# Editing a minibinder against a bacterial cupin domain-containing protein

The target is a bacterial cupin domain-containing protein.

Target sequence: MKAPDNAPKGVIPFDHARVVRYAEASRFLWGDEKSGRVADVIYGRNEKIGTLIYKLKPGGFFRSSDTWKSIYDQHRYYYVVQGELTVQDPESGDIAVATTGQAIHWRGAKWHFGYNFTSQEAIVLDWYAPQERPPQVSEIEFGATKPRFERGIPGRSEYLGRWPDALIESRKEAHRSGGISTLTLADALHFVHGETHPVRESIFVSSQELTAGVVSLGASARSEDRSHPSDKVIFNLTGRLHVYLPQTFDWFELDPWDLLYLPPGTPHQYWNYTAGLVTFAFMVVPSYA

Starting binder: SFVQELDAQGGNWVHVELSEGWQAIVFPRSRRIVVIDPDGDEYLYEYTPESDALVAELTDMVSGIDDISRIEPVVDELLERNPLVARRR

A model of the two together, with the target as the first chain:
């Protein structure tokens, strides 16, 4: 799917350590009446990683139309900042639902339709990393999708009458194939560190392609030095975050919904100078360590 | 193209596809608007600080996913208030 040939292709480039504030991000109204419309707030990208948030009105959606195709050669990580999001792969029949603080992830190019089945505006952090395109992805039309659970015996789902075993197996299969699946804090891998004041790091996904999660800093907490051989983005969720770069003596301050990009090999520390909790989302591409 | 030149200067932008294949792209850093017709011809406008409030309103409407029928009149007003300074095929 592409914008018209003359459309801006540049956003703030991710080529040095920097903050991109929410007000500085670009705005793009994606889609048409048939595909549905999404308001994108585009922070930046480079060849390895891209960052935006998008918004869906209550009852809004995005699918595909003749002009707007919701499929890209990318690994995708959606983190729900506000509200609820339903994502459907119309080719496979996979469906995932995430609420505030949960994420949806899939590997590789997949058709993905999104829906806001609530009375609140949905706000979703959308992080992506490029993928080598698979040889073929089927073209689809509206209404061609069949629900996975309705295959087989007429009037019955392969899951109905076999709950919960059939549901569990369906979710395991989606996960194994890199399909659309929901990630929750309860199922994340957790680390607690910070000898004087606690820092909790929660990894929602760690694969060959990306690692993403959430960090919480208690009042006055700071992390140890860390560095990744990889591009990193930090999206602030709650409180005022400071990030210190000990190699260059730079300090960055993020308010909620501000983004920080860090290039590979950048030593950094998280700091919470406030009396309240600071939380933020992060992603590294490809390797955490 | 004007879009490519302005895009290369950096900064944020607001992009909306209008009815009948027209597009509007606002570059607030340089106070420029590029309008693109269905054939791809570009029309470059300059605006002054007096139009900053209307540009802010447009930005909010795009972010709020307002109907094109509500967005288009705001773009039209920006173009009526401000000079066309160049055209490119």
């Amino acid at each position: 799917m592409k914008a018209p040939d003359n459309a801006p292709k540049g956003v703030i480039p991710f080529d040095h350590a920097r903050v991109v504030r929410y007000a500085e991000a670009s705005r793009f109204l994606w889609g048409d009446e048939k595909s549905g419309r999404v308001a994108d707030v585009i922070y930046g990208r480079n060849e390895k990683i891209g960052t935006l948030i998008y918004k869906l009105k209550p009852g809004g959606f995005f699918r595909s139309s003749d002009t707007w195709k919701s499929i890209y050669d990318q690994h995708r990580y959606y983190y729900v900042v506000q509200g609820e999001l339903t994502v459907q792969d119309p080719e496979s029949g996979d469906i995932a639902v995430a609420t505030t603080g949960q994420a949806i992830h899939w590997r590789g190019a997949k058709w993905h339709f999104g829906y806001n089945f609530t009375s609140q505006e949905a706000i979703v952090l959308d992080w992506y990393a490029p993928q080598e395109r698979p040889p073929q992805v089927s073209e689809i039309e509206f209404g061609a999708t069949k629900p996975r659970f309705e295959r087989g015996i007429p009037g019955r789902s392969e899951y109905l009458g076999r709950w919960p075993d059939a549901l569990i197996e369906s979710r395991k299969e989606a996960h194994r194939s890199g399909g659309i699946s929901t990630l929750t804090l309860a199922d994340a891998l957790h680390f607690v560190h910070g000898e004087t004041h606690p820092v909790r790091e929660s990894i929602f996904v760690s694969s060959q392609e990306l690692t993403a999660g959430v960090v919480s800093l208690g009042a006055s907490a700071r992390s140890e030095d860390r560095s990744h051989p990889s591009d990193k983005v930090i999206f602030n969720l709650t409180g005022r975050l400071h990030v210190y770069l000990p190699q260059t003596f730079d300090w960055f301050e993020l308010d909620p919904w501000d983004l920080l990009y860090l290039p590979p090999g950048t030593p950094h520390q998280y700091w919470n100078y406030t009396a309240g909790l600071v939380t933020f989302a992060f992603m590294v591409v490809p390797s955490y360590a | 193209s004007f879009v490519q030149e302005l895009d290369a200067q950096g900064g944020n932008w607001v992009h909306v596809e209008l009815s009948e294949g027209w597009q509007a792209i606002v570059f607030p850093r340089s106070r420029r608007i590029v309008v693109i017709d269905p054939d791809g011809d570009e029309y470059l406008y300059e605006y002054t600080p007096e139009s900053d409030a209307l540009v802010a309103e447009l930005t909010d409407m795009v972010s709020g996913i307002d109907d094109i029928s509500r967005i288009e009149p705001v773009v039209d007003e920006l173009l009526e208030r401000n000079p066309l300074v160049a055209r490119r095929r």

Nothing here has been tested at the bench: all structures and effects on binding are computed predictions.

## 1. His15Gln and Ser63Asp

His15, on the binder's first strand, lies against target Ala7, Pro8 and Phe28 and pairs its backbone with Arg27 and Leu29. Ser63, on the second helix, hydrogen-bonds to target Arg27. Together, the edits make the binder engage the target better in the prediction.

Gln15 keeps the strand pairing and hydrogen-bonds to the backbone of target Ala7 and Lys9, while Asp63 forms salt bridges with target Arg27 and Lys55. A carboxylate plausibly suits that positive patch, though either edit could supply the gain. This variant replaces the starting design as the reference, the best design so far.

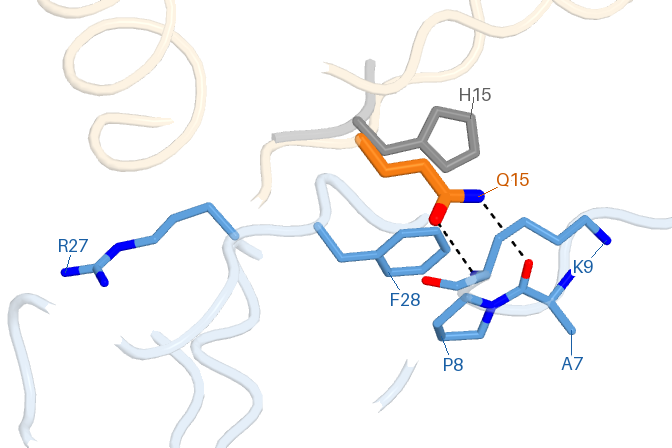
His15Gln beside target Ala7, Pro8, Lys9, Arg27 and Phe28, with the old side chain gray, the new one orange and target residues blue. Only one of the repeated predictions is pictured each time, with dashes for its possible hydrogen bonds; the description keeps to bonds found in a majority of the models.

## 2. Asp63Glu and Ile71Val

Binder Asp63 bridges target Arg27 and Lys55, and Ile71, on the third helix, only grazes target Leu29. As a result of these edits, predicted affinity drops sharply.

The variant has no reliable placement on the target, so there are no new contacts to read. Glutamate keeps the charge but reaches farther, and valine removes a little hydrophobic bulk. This pairing cannot tell us which matters, and neither edit is kept.

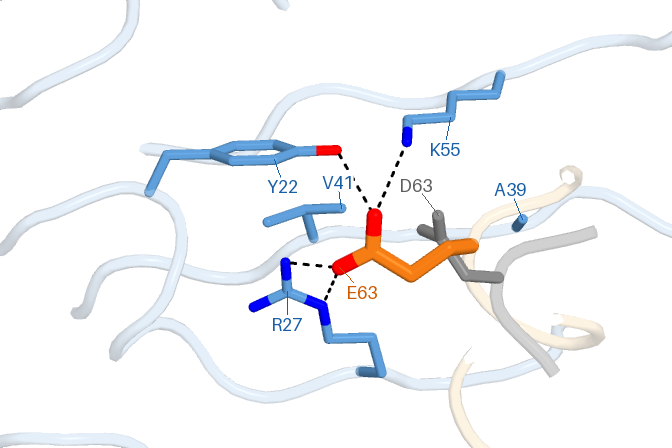
Asp63Glu near target Tyr22, Arg27, Ala39, Val41 and Lys55.

## 3. Val16Leu and Val62Gly

Binder Val16, on the first strand, touches target Leu29, while Val62, on the second helix, touches both Arg27 and Leu29. With these edits, modelled binding suffers badly.

No convincing bound arrangement emerges. Glycine removes a hydrophobic side chain and tends to loosen helices, while leucine changes the shape presented to Leu29. Either could disturb the fit around that target residue. The reference stands.

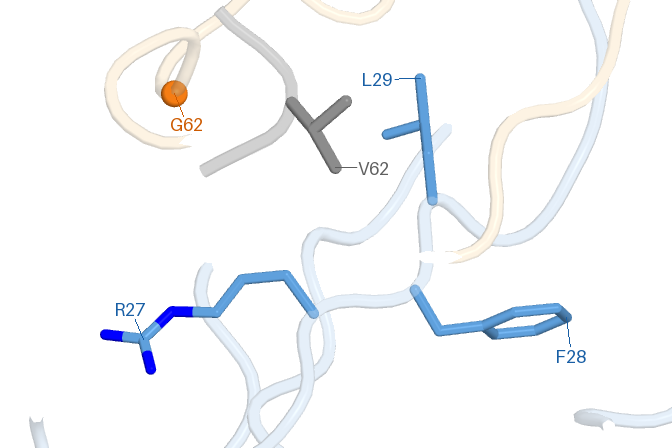
Val62Gly, overlaid on the reference's pose, with target Arg27, Phe28 and Leu29.

## 4. Asn12Tyr and Asp63Gln

Asn12, in the loop before the binder's first strand, rests against target Glu24 and hydrogen-bonds through its backbone to Glu24 and Ser26. Asp63 supplies the salt bridges to target Arg27 and Lys55. This variant's predicted engagement with the target fades dramatically.

Again the binding mode is uncertain. Neutral glutamine cannot form salt bridges, and tyrosine may be awkward in a loop where asparagine fits, so there are two suspects. Both edits are dropped.

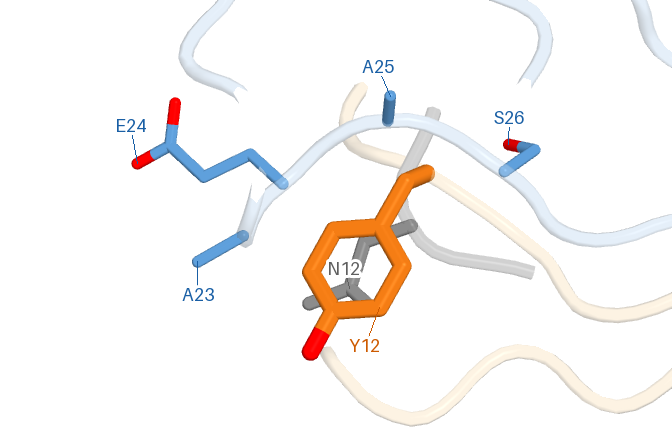
Asn12Tyr, overlaid on the reference's pose, with target Ala23, Glu24, Ala25 and Ser26.

## 5. Glu17Tyr and Val62Ile

Glu17, on the binder's first strand, touches and hydrogen-bonds to target Trp68. Val62 sits against target Arg27 and Leu29. Here's what the pair does to this binder: it greatly lowers computed affinity.

Tyr17 contacts target Asn6, Phe28 and Trp68 and hydrogen-bonds to the backbone of Asp5 and Asn6. Ile62 keeps valine's partners, but binder Val16 loses Leu29. The added bulk may shift the strand, though the contacts do not really explain so large a loss. The reference is unchanged.

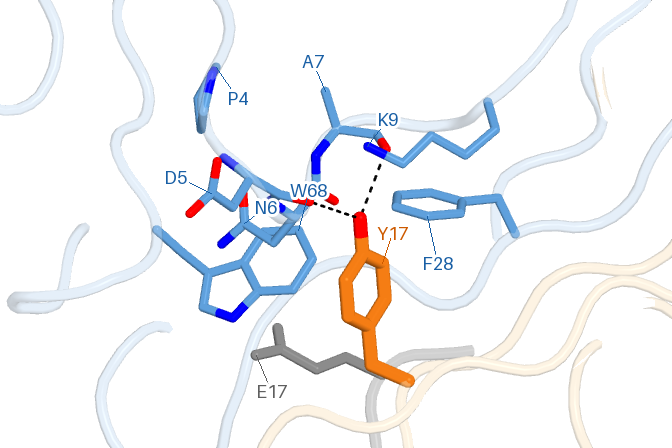
Glu17Tyr among target Pro4, Asp5, Asn6, Phe28 and Trp68.

## 6. Trp13Phe and Gln15Tyr

Binder Trp13, just before the first strand, lies among target Pro8, Gly10, Val11, Ser26 and Phe28, with side-chain hydrogen bonds to Gly10 and Ser26. Gln15 touches target Pro8, Lys9 and Phe28 and bonds to the backbone of Ala7 and Lys9. These edits are expected to improve binding.

Both side chains give up those hydrogen bonds, but the backbone pairing with target Arg27 and Leu29 survives. Phe13 still covers Pro8 and Phe28, and Tyr15 meets Ala7, Phe28 and Trp68. This largely nonpolar surface may reward well-fitted rings more than polar bonds, although the edits' separate shares are unknown. The variant becomes the reference.

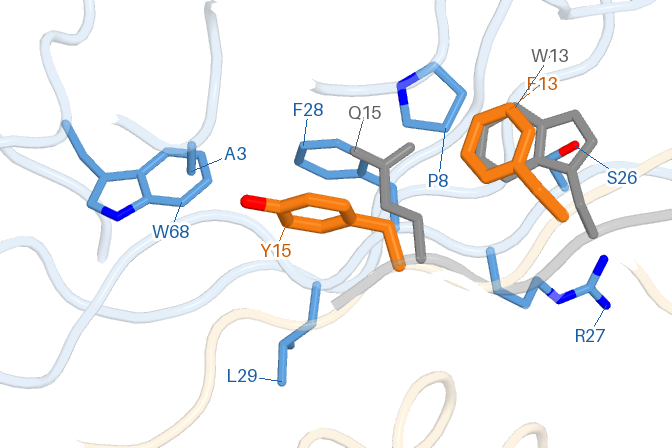
Trp13Phe and Gln15Tyr with target Pro8, Ser26, Arg27, Phe28, Leu29 and Trp68.

## 7. Glu17Met

Binder Glu17 still touches target Trp68 and accepts a hydrogen bond from it. Glu17Met makes the design bind better in the model.

Met17 lies against target Pro4, Thr67 and Trp68, and binder Phe13 picks up target Gly10. This edit comes alone, so it earns the credit. A slim, flexible, nonpolar chain probably settles between proline and tryptophan without the cost of partly burying a charge. Met17 joins the reference.

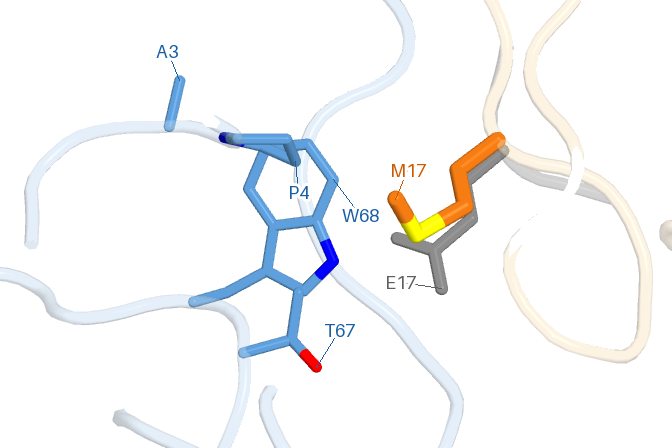
Glu17Met with target Ala3, Pro4, Thr67 and Trp68.

## 8. Ile25Ala and Ile68Val

Ile25, on the binder's second strand, touches target Pro8, and Ile68, on the third helix, leans on target Arg37. After these edits, predicted affinity roughly holds.

Ala25 has no consistent target contact and Val68 only brushes Arg37. Elsewhere, binder Met17 gains a backbone bond to target Leu29, while Tyr15 loses target Trp68. The isoleucine contacts seem dispensable, unless these shifts compensate for them. With no clear gain, the reference stays.

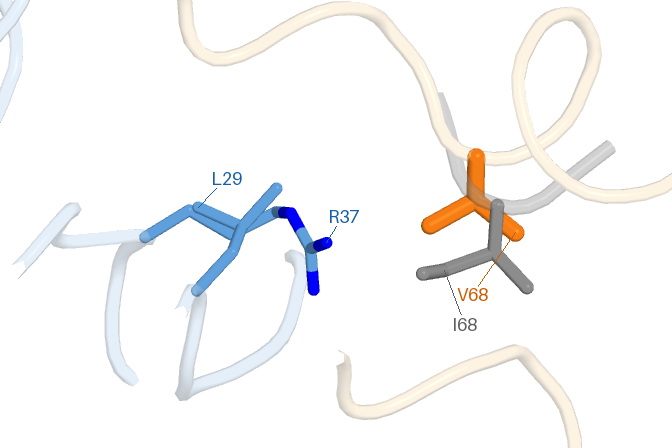
Ile68Val beside target Leu29 and Arg37.

## 9. Ile71Val

Binder Ile71, on the third helix, makes only glancing contact with target Leu29. With Ile71Val alone, computed binding suffers severely.

Val71 makes no lasting target contact. Binder Val16 also loses Leu29, and Tyr15 loses target Trp68. The tiny direct contact hardly explains the result, so Ile71 may instead support the binder's own core and position its neighbours. This edit could also account for variant 2, leaving Glu63 unjudged. Ile71 is retained.

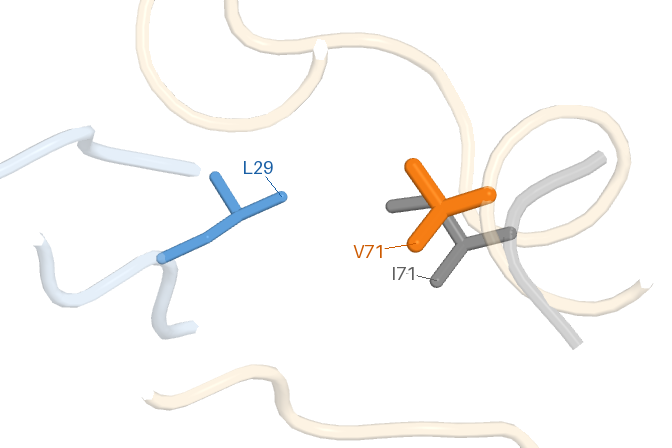
Ile71Val near target Leu29.

## 10. Phe13Val and Val16Phe

Binder Phe13 covers target Pro8, Gly10, Ser26 and Phe28, while Val16 touches target Leu29. This variant's engagement with the target is predicted to fall steeply.

Val13 keeps its backbone bonds, but its side chain reaches only target Lys9 and Gly10. Phe16, despite its size, scarcely meets Leu29. The binder's first helix also lets go of target Pro8, at both Val3 and Asp7. Losing the ring at 13 may unseat that target loop, though Phe16 could contribute too. Neither edit carries forward.

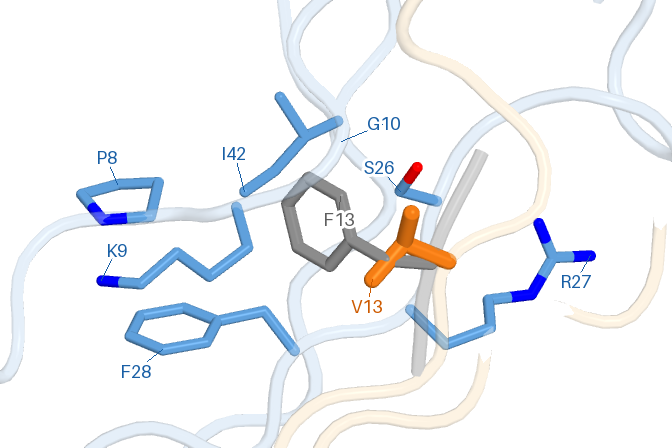
Phe13Val among target Pro8, Lys9, Gly10, Ser26, Arg27, Phe28 and Ile42.

## 11. Ile68Asp

Binder Ile68 makes a nonpolar contact with the side chain of target Arg37. In the prediction, Ile68Asp keeps affinity about the same.

Asp68 forms a salt bridge with Arg37, while binder Tyr15 and Met17 both lose target Trp68. The ion pair may be too exposed to add much, or those losses may cancel it. Together with variant 8, this suggests position 68 is fairly tolerant. The reference keeps Ile68.

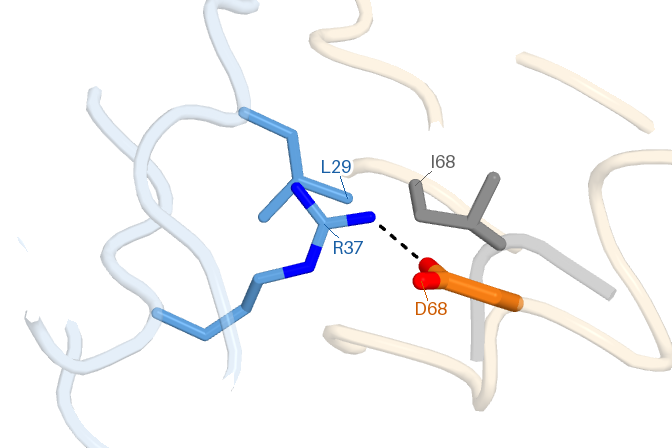
Ile68Asp beside target Leu29 and Arg37.

## 12. Asp7Val and Met17Lys

Asp7, on the binder's first helix, touches target Pro8 and hydrogen-bonds to the backbone of Lys9 and Gly10. Met17 contacts target Pro4, Thr67 and Trp68. The pair is expected to weaken binding greatly.

Val7 keeps Pro8, but its side chain cannot hydrogen-bond. Lys17 leaves methionine's partners for a salt bridge with target Asp32. That ion pair apparently cannot make up for the lost loop bonds and nonpolar contacts, though the blame cannot be divided. Both edits are set aside.

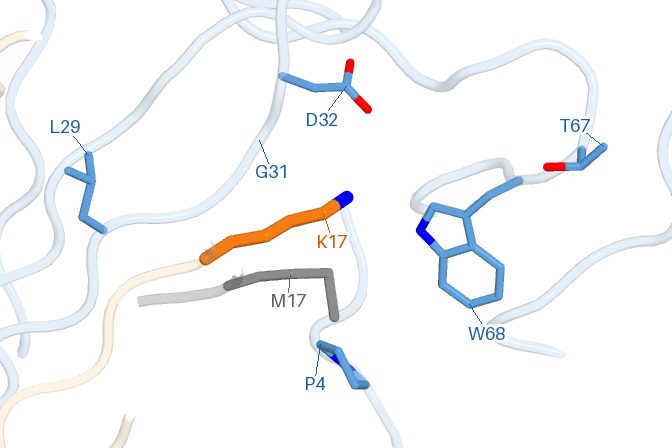
Met17Lys with target Pro4, Leu29, Gly31, Asp32, Thr67 and Trp68.

## 13. Asp63Lys

Binder Asp63 pairs with the positive charges of target Arg27 and Lys55. Asp63Lys makes the design bind far worse in the model.

No trustworthy complex is predicted. Lysine removes the salt bridges and would bring a positive charge into an already positive patch, so repulsion is a likely cause. As a lone edit, it is the clearest evidence that this position matters. Asp63 stays.

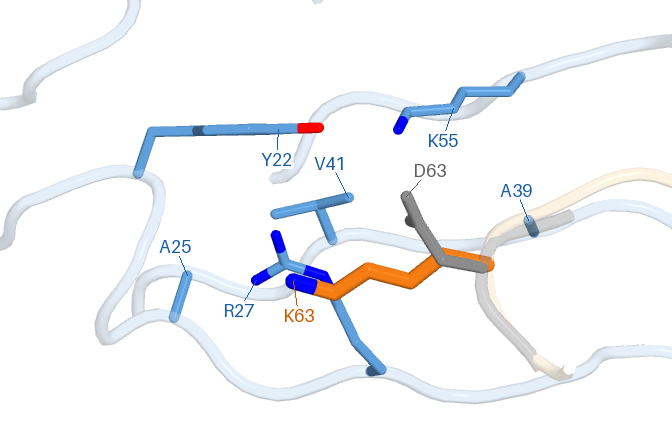
Asp63Lys, overlaid on the reference's pose, with target Tyr22, Arg27, Val41 and Lys55.

## 14. Met17Phe and Ile68Leu

Binder Met17 lies against target Pro4, Thr67 and Trp68, and Ile68 rests on target Arg37. As a result of these edits, predicted affinity decreases.

Phe17 contacts target Phe28 and Trp68 but leaves Pro4 and Thr67, and binder Tyr15 loses Trp68. Leu68 only skims Arg37. Since position 68 tolerates other changes, the rigid ring at 17 is the likelier cause, in line with the Tyr17 variant, though neither ring is tested alone. The reference is retained.

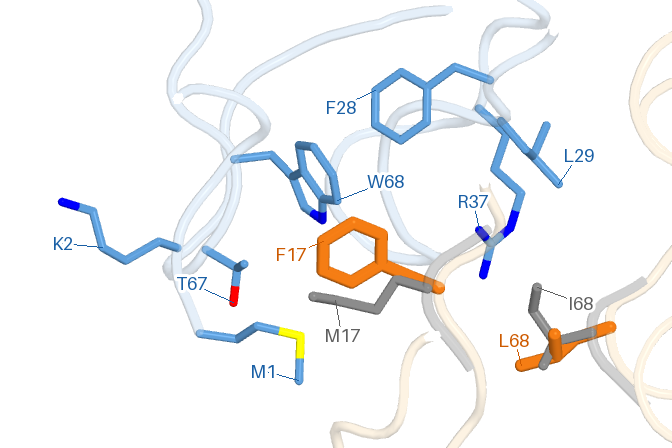
Met17Phe and Ile68Leu with target Phe28, Leu29, Arg37, Thr67 and Trp68.

## What this target wants from a binder

The best design overall is variant 7, which differs from the start by Trp13Phe, His15Tyr, Glu17Met and Ser63Asp. It is predicted to bind far better than the starting design, with a confidently modelled interface.

Final binder: SFVQELDAQGGNFVYVMLSEGWQAIVFPRSRRIVVIDPDGDEYLYEYTPESDALVAELTDMVDGIDDISRIEPVVDELLERNPLVARRR

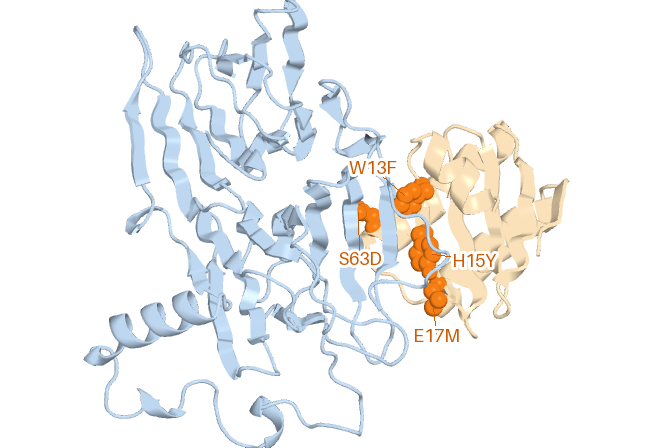
The whole final complex, with the target pale blue, the binder pale orange and the side chains that differ from the start as orange spheres.

The predictions favor a binder that pairs its backbone with the target's strand at Arg27 and Leu29, through binder positions 13 and 15. Aromatic rings at those positions cover target Pro8 and Phe28, and flexible, nonpolar Met17 reaches target Pro4, Thr67 and Trp68. Binder Asp63 complements target Arg27 and Lys55, while Asp7 holds the backbone of target Lys9 and Gly10.

Around target Leu29, the predictions favor keeping binder Val16, Val62 and especially Ile71, although the valines are only ever changed alongside other edits. Binder Ile65 spans target Leu29, Arg37, Val38, Ala39 and Lys57, but is untested. Positions 25 and 68 look more forgiving.

The clearest things to avoid are a positive charge at binder position 63 and trimming Ile71. Paired edits also argue, less firmly, against a small residue at 13, a ring or lysine at 17, and losing the carboxylate at 7. A new salt bridge is no guarantee of better predicted binding, particularly when nonpolar contacts are lost along the way.